# Substitutions in an antibody Fv against a PTS EIIB domain

The binder covered a surface of helices and loops where hydrophobic side chains lay among charged ones. The target was a PTS EIIB type-3 domain-containing protein from Bacillota. All structures and effects on binding came from prediction, and none from experiment.

Target sequence: MKEVLLLCNAGMSSSMIAKKITELLQKKGEDINVTSTTAMANESLFDEKHYDLLLISPQVRMLFNDIKKIADQNNSNIAQVTFDAYAPTPIALEKLSKIILENI

Starting Fv: VH: QVQLQESGPGLVKPSQTLSLSCTVSGGSITADFTTWSWIRQYPGKGLEWIGYIDYDGDTIYNPSLKSRITISQHTSENQFSLKLNSVTVADTAVYYCAREQLDVALSDVDVIWGQGTMVTVSS VL: QSVLTQPPSASGSPGQSVTISCTGTSSDVGGYYVVSWYQHHPGKAPKLIISENSKRQSGVPDRFSGSKSGNTASLTVSGLQAEDEAEYYCSSWIDNATLVFGGGTKLTVL

The two are predicted to dock like this:
Amino acid sequence: MKEVLLLCNAGMSSSMIAKKITELLQKKGEDINVTSTTAMANESLFDEKHYDLLLISPQVRMLFNDIKKIADQNNSNIAQVTFDAYAPTPIALEKLSKIILENI
Amino acid sequence: QVQLQESGPGLVKPSQTLSLSCTVSGGSITADFTTWSWIRQYPGKGLEWIGYIDYDGDTIYNPSLKSRITISQHTSENQFSLKLNSVTVADTAVYYCAREQLDVALSDVDVIWGQGTMVTVSS
Amino acid sequence: QSVLTQPPSASGSPGQSVTISCTGTSSDVGGYYVVSWYQHHPGKAPKLIISENSKRQSGVPDRFSGSKSGNTASLTVSGLQAEDEAEYYCSSWIDNATLVFGGGTKLTVL
């Protein structure tokens, strides 16, 4: 199972998005789990486990370069999520699935 | 063909609760990766999103209306509903229900709306 | 309640092009936010015609196009036809999974 971490500014929609995108990826036959946490630009992102991909939510896009440095140090990929892919709606989840599959 | 039909009272008095139903035909209210929305259109003005309920029963409401809204699924009737508490004349509008659905196999999204139902709030 | 600004009306003759603007801010139209467009003929249900700023939906003629620059999205209808007479609304998903709409534009074909 590959692990993806969605970095956000915290809120109910980010945990809902992580749950629903995990369901969609598994429906597509992909063994990928997505979880979310509050964005921070430090090594503690990897304290609990390795992540194969970090997703930067649109609300915390200003942290991308700082978090990219940490991702590179931990052999993790990173991708920016656009607003059209960052909602729990069917059209946004389909776009988010493509971003994940293209970068993992 | 999936079709949506709004139903409910055309006239509601101020301070009462507005209750609307949306009946789904040609498809299931529990279809995977589907959201069921309520939207309204003010007389002579634009559209306002009210909120949605999805196939998992999760709801998201417009923050400006959140304290007055309940959206619910009624699986046995193949319907979803809107309750809007404590209505005023400002709630007079045409109310629409809508569906957004992802077909996972085709990677295709379909959006359909009902024809709308007029609700007047007047004493 | 409308946070997105559209002109209340627009008009053109058959065969001409008309552009409808949708102006917001960096918190709803600009940057990474994306705009959709709906067409609403009187007595019918609203129809999504453009998503993702510029992606035409299935069955929408290629004479409909969308674009965005800065904090303004635009819907252009080229080769104007009588059936294009309708109300047009822009929309955007903003923070906290909230959908906002423009005030609508009545397009008249002369």

Numbering ran sequentially along each chain. Binder residues are marked VH or VL, and unmarked residues belong to the target.

## Step 1: VH L to K at position 102, VL S to Y at position 51

The predicted binding call for this pair was a large loss. VH L102, in CDR-H3, had rested against L24, P90 and E94, while framework residue VL S51 had made no lasting contact. The variant could not be placed reliably on the target. A charge beside L24 and P90 may have been costly, but the two substitutions were not separated.

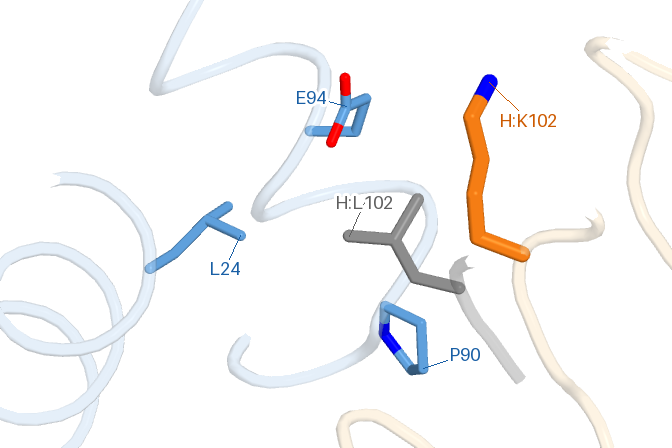
VH L to K at position 102 near L24, P90 and E94, with the old side chain gray, the new one orange and target residues blue. In every panel, a dashed line is a polar contact in that particular model; only those that persist from model to model count as bonds in the text.

## Step 2: VL Y to D at position 32

With aspartate in place in CDR-L1, predicted binding rose. The tyrosine had lain against R61 and F83. The aspartate formed a salt bridge with R61, touched T82 and F83, and hydrogen-bonded to the F83 backbone. Pairing with the arginine's charge probably served better than resting a ring on it. The substitution was kept.

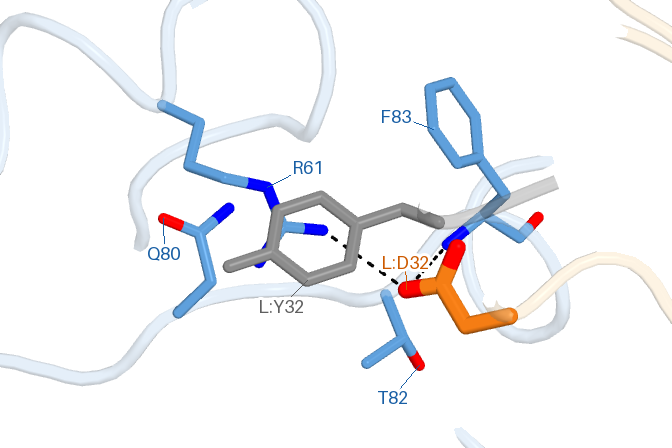
VL Y to D at position 32, with R61, T82 and F83.

## Step 3: VH L to R at position 102

This variant was predicted to be far less able to bind. No dependable complex emerged, and the leucine stayed. Although E94 offered an opposite charge, the nonpolar L24 and P90 probably made this a poor site for a long, charged side chain.

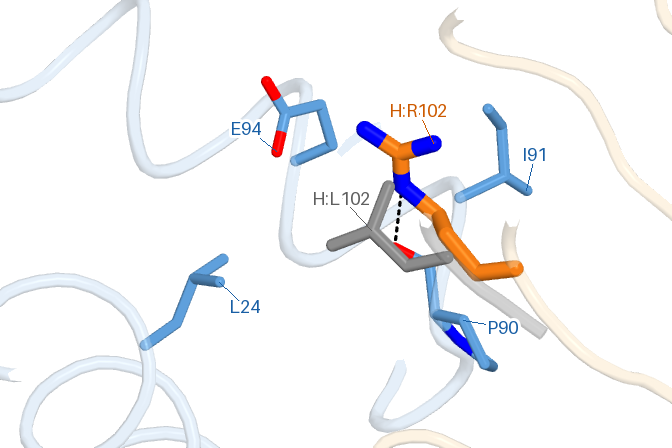
VH L to R at position 102, with L24, P90, I91 and E94.

## Step 4: VH D to E at position 54

This CDR-H2 substitution seemed to hurt predicted binding. The aspartate had formed a salt bridge with K20, whereas glutamate merely lay against that lysine. The extra methylene apparently put the carboxylate out of position, and the aspartate was retained.

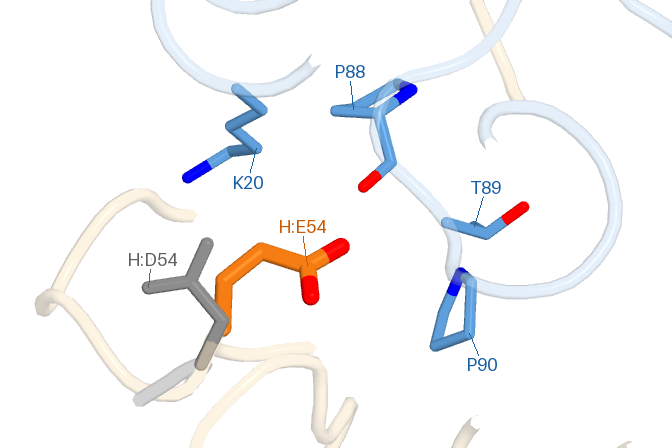
VH D to E at position 54, with K20, P88, T89 and P90.

## Step 5: VH F to W at position 33

Relative to the best design so far, tryptophan in CDR-H1 made a poorer predicted binder. Phenylalanine had covered E23, L24 and K27. The larger ring reached L93 but left K27. VH E100 and VH S107 gained hydrogen bonds to T89 and K28, but VH Y55 lost its bond to E23, and VL D32 no longer nestled against T82 and F83. The bulk may have shifted the whole interface, and the substitution was dropped.

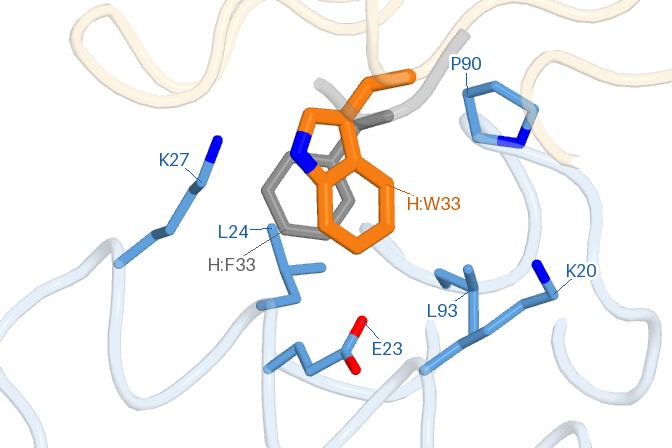
VH F to W at position 33, with E23, L24, K27 and L93.

## Step 6: VH Y to F at position 52, VH D to Q at position 56

The predicted call for these CDR-H2 substitutions was a gain. VH Y52 had only grazed P88 and T89, while phenylalanine settled against T89. VH D56 had formed salt bridges with K19 and K20 but sat close to the like-charged E23. Glutamine hydrogen-bonded to both K20 and E23, plausibly relieving that repulsion. VL D95 also met F83. Both substitutions were kept, their separate shares unknown.

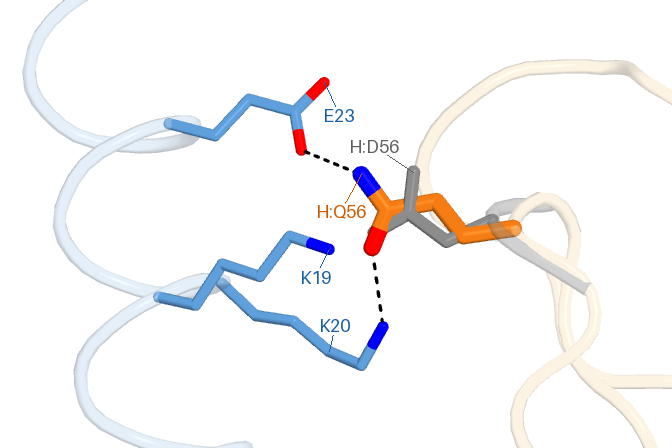
VH D to Q at position 56, with K19, K20 and E23.

## Step 7: VH T to I at position 35

With isoleucine in CDR-H1, modelled binding rose. Threonine had contacted P90, and isoleucine spanned both T89 and P90. A slightly larger, fully nonpolar side chain probably covered this stretch more closely. It was carried forward.

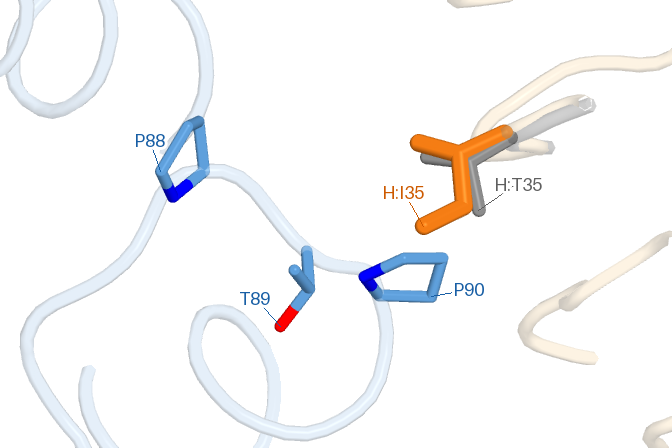
VH T to I at position 35, with P88, T89 and P90.

## Step 8: VH L to Y at position 102

The tyrosine variant was predicted to be much less able to bind. It preserved the leucine's contacts with L24, P90 and E94 and added a hydrogen bond to E94. However, VH V104 lost L24, and VH S107 lost its own bond to E94. The ring may have crowded its CDR-H3 neighbors, and it was discarded.

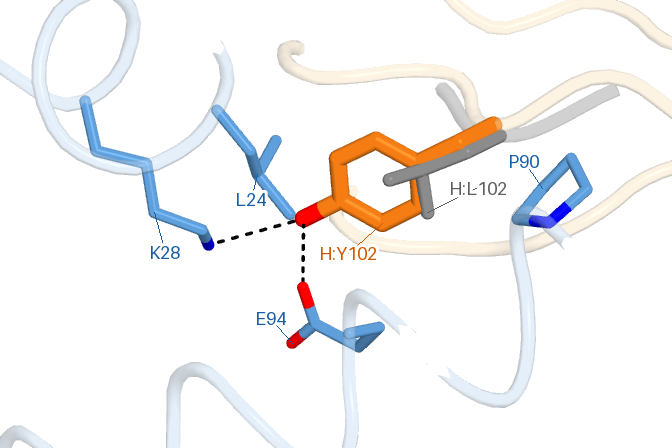
VH L to Y at position 102, with L24, K28, P90 and E94.

## Step 9: VH F to G at position 52, VH D to Y at position 54

Together these seemed to hurt predicted binding badly. Glycine gave up the contact with T89, as did VH I35. Tyrosine traded the K20 salt bridge for contact with M16, K20 and P88 and a hydrogen bond to the P88 backbone. VL W93 also reached A87 and P88. The new contacts apparently could not replace those lost, though neither substitution could be blamed alone. Neither was kept.

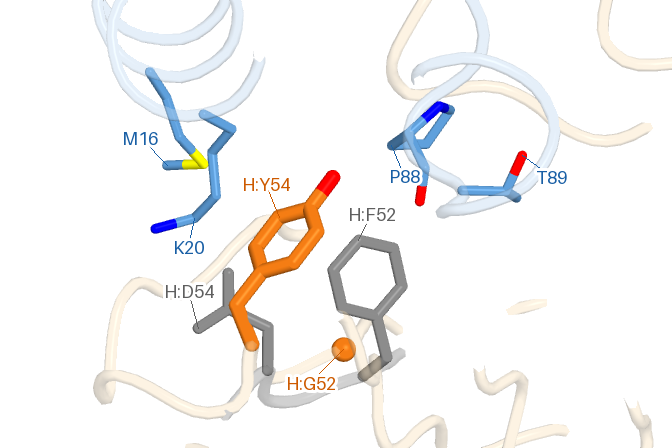
VH F to G at position 52 and D to Y at position 54, with M16, K20, P88 and T89.

## Step 10: VH V to Y at position 111, VL W to A at position 93

Compared with the best design so far, this pair made a better predicted binder. In CDR-H3, VH V111 had made no persistent contact, and tyrosine only brushed I91. In CDR-L3, VL W93 had leaned on T89, and alanine left that contact behind. The contacts did not explain the gain. Both substitutions were carried forward.

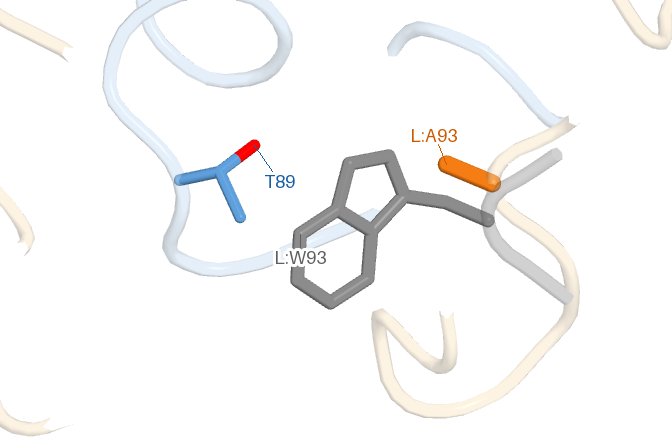
VL W to A at position 93, with T89.

## Step 11: VH D to N at position 54

The predicted call for asparagine was a large loss. No trustworthy binding arrangement was found, and the aspartate stayed. Asparagine has nearly the same shape but no charge to pair with K20. Taken with the glutamate result, this suggested that both charge and length mattered.

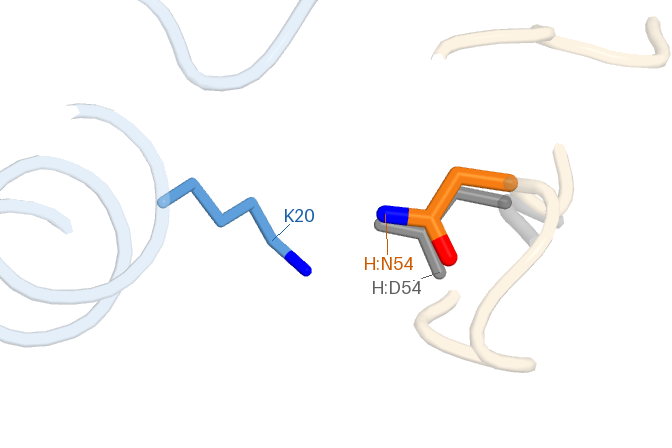
VH D to N at position 54 near K20, with the variant laid onto the earlier design's pose.

## Step 12: VH Q to R at position 56, VH E to V at position 100

With both in place, predicted binding fell sharply. VH Q56 had bonded to K20 and E23, while VH E100 in CDR-H3 had touched P90 and I91 and bonded to the I91 backbone. The variant's placement was uncertain. Arginine might have been repelled by K19 and K20, and a valine side chain cannot hydrogen-bond, so either could have been responsible. Both were dropped.

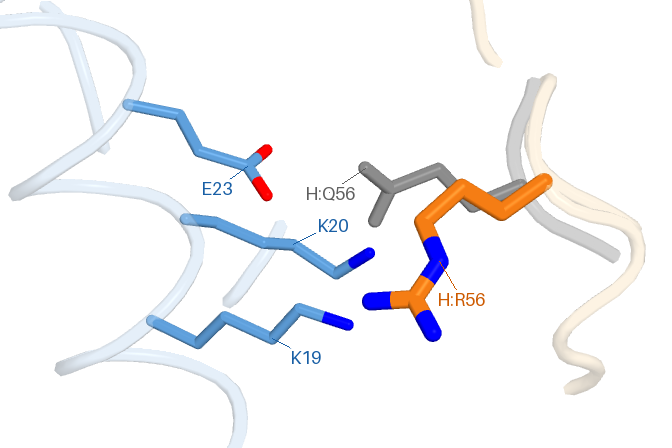
VH Q to R at position 56 near K19, K20 and E23, with the variant laid onto the earlier design's pose.

## Step 13: VH L to E at position 102, VL E to R at position 52

This variant was expected to be far less able to bind. The model found no reliable complex. Glutamate would have brought a charge beside L24, P90 and the like-charged E94. Arginine in CDR-L2 would have replaced the salt bridge from VL E52 to K95 with repulsion. Either was a plausible cause, and neither was retained.

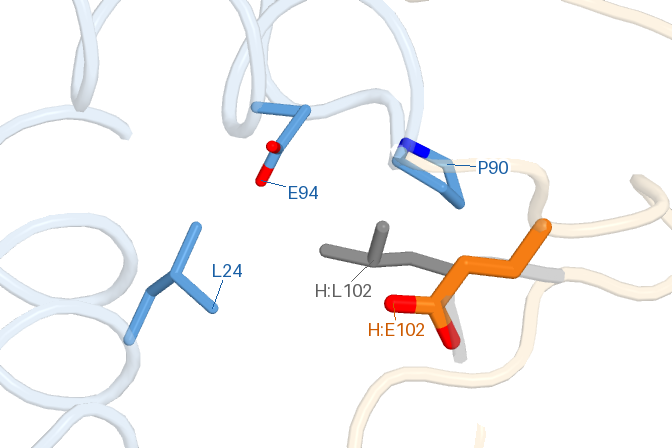
VH L to E at position 102 near L24, P90 and E94, with the variant laid onto the earlier design's pose.

## Step 14: VH L to A at position 102

Alanine seemed to hurt predicted binding. It still touched E94 but no longer reached L24 or P90. VH V104 picked up K28 and VH V109 picked up P90, while VH S107 lost its bond to E94. Alanine was probably too small to fill the site, so the leucine stayed.

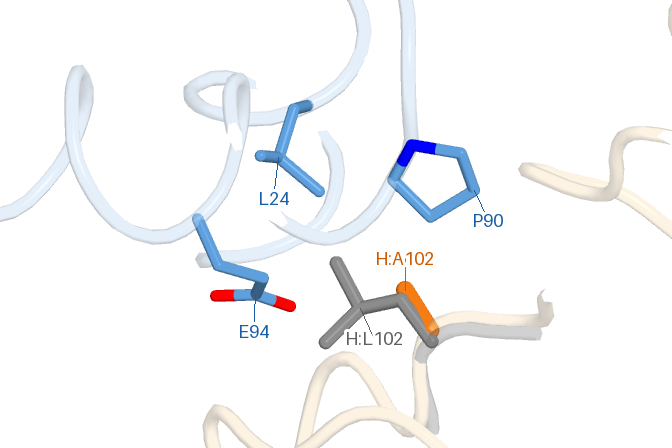
VH L to A at position 102, with L24, P90 and E94.

## Step 15: VH V to Y at position 104, VL Y to R at position 33

Against the best design so far, this pair made a much poorer predicted binder. In CDR-H3, valine had touched L24 and K27, but tyrosine held only L24. In CDR-L1, arginine contacted F83 as the tyrosine had. VH E100 also stopped resting against I91. Crowding in CDR-H3 or the loss of aromatic pairing with F83 may have contributed, and both substitutions were dropped.

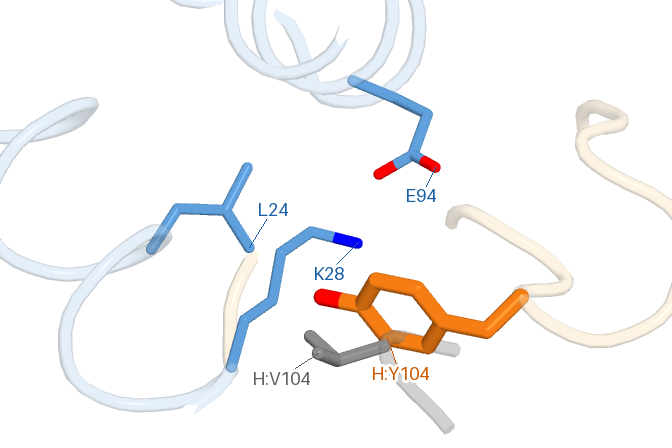
VH V to Y at position 104 near L24, K28 and E94, with the old binder laid onto the new pose.

## The resulting design

The best design overall came from step 10 and carried VH I35, VH F52, VH Q56, VH Y111, VL D32 and VL A93. It was predicted to bind far better than the starting Fv, with a confidently modelled interface.

Final Fv: VH: QVQLQESGPGLVKPSQTLSLSCTVSGGSITADFTIWSWIRQYPGKGLEWIGFIDYQGDTIYNPSLKSRITISQHTSENQFSLKLNSVTVADTAVYYCAREQLDVALSDVDYIWGQGTMVTVSS VL: QSVLTQPPSASGSPGQSVTISCTGTSSDVGGDYVVSWYQHHPGKAPKLIISENSKRQSGVPDRFSGSKSGNTASLTVSGLQAEDEAEYYCSSAIDNATLVFGGGTKLTVL

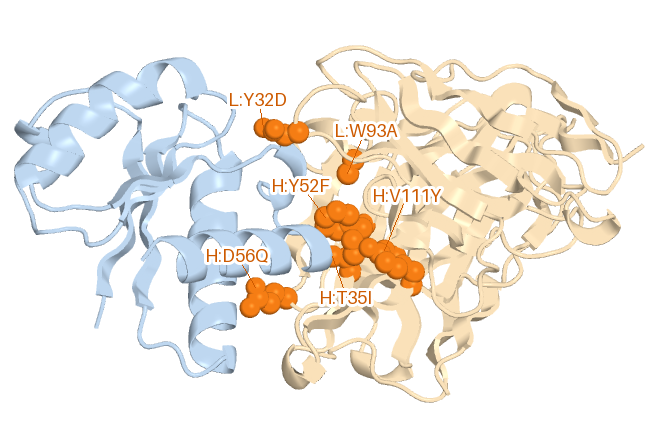
The final complex, with the target pale blue, the binder pale orange and side chains that differ from the start as orange spheres.

## What the predictions favored against this target

The predictions favored well-fitted nonpolar side chains over L24, T89 and P90. Leucine at VH position 102 outperformed larger, smaller and charged replacements. Phenylalanine was preferred to tryptophan at VH position 33, and isoleucine to threonine at VH position 35. VH F52 and VH V104 added to this cover, while VH E100 bonded to the I91 backbone.

Around that patch, the predictions favored matched polar partners: aspartate at VH position 54 for K20, and aspartate at VL position 32 for R61. Neutral VH Q56 appeared to suit the opposite charges of K20 and E23, although it was introduced alongside VH F52. Salt bridges from VH D32 to K27, VH D58 to K20 and VL E52 to K95 persisted without being tested individually.

The substitutions to avoid were those that put charge on the nonpolar patch, enlarged VH F33 or VH L102, shrank that leucine, or altered the length or charge of VH D54. A new contact was no assurance of a predicted gain when neighboring residues lost theirs.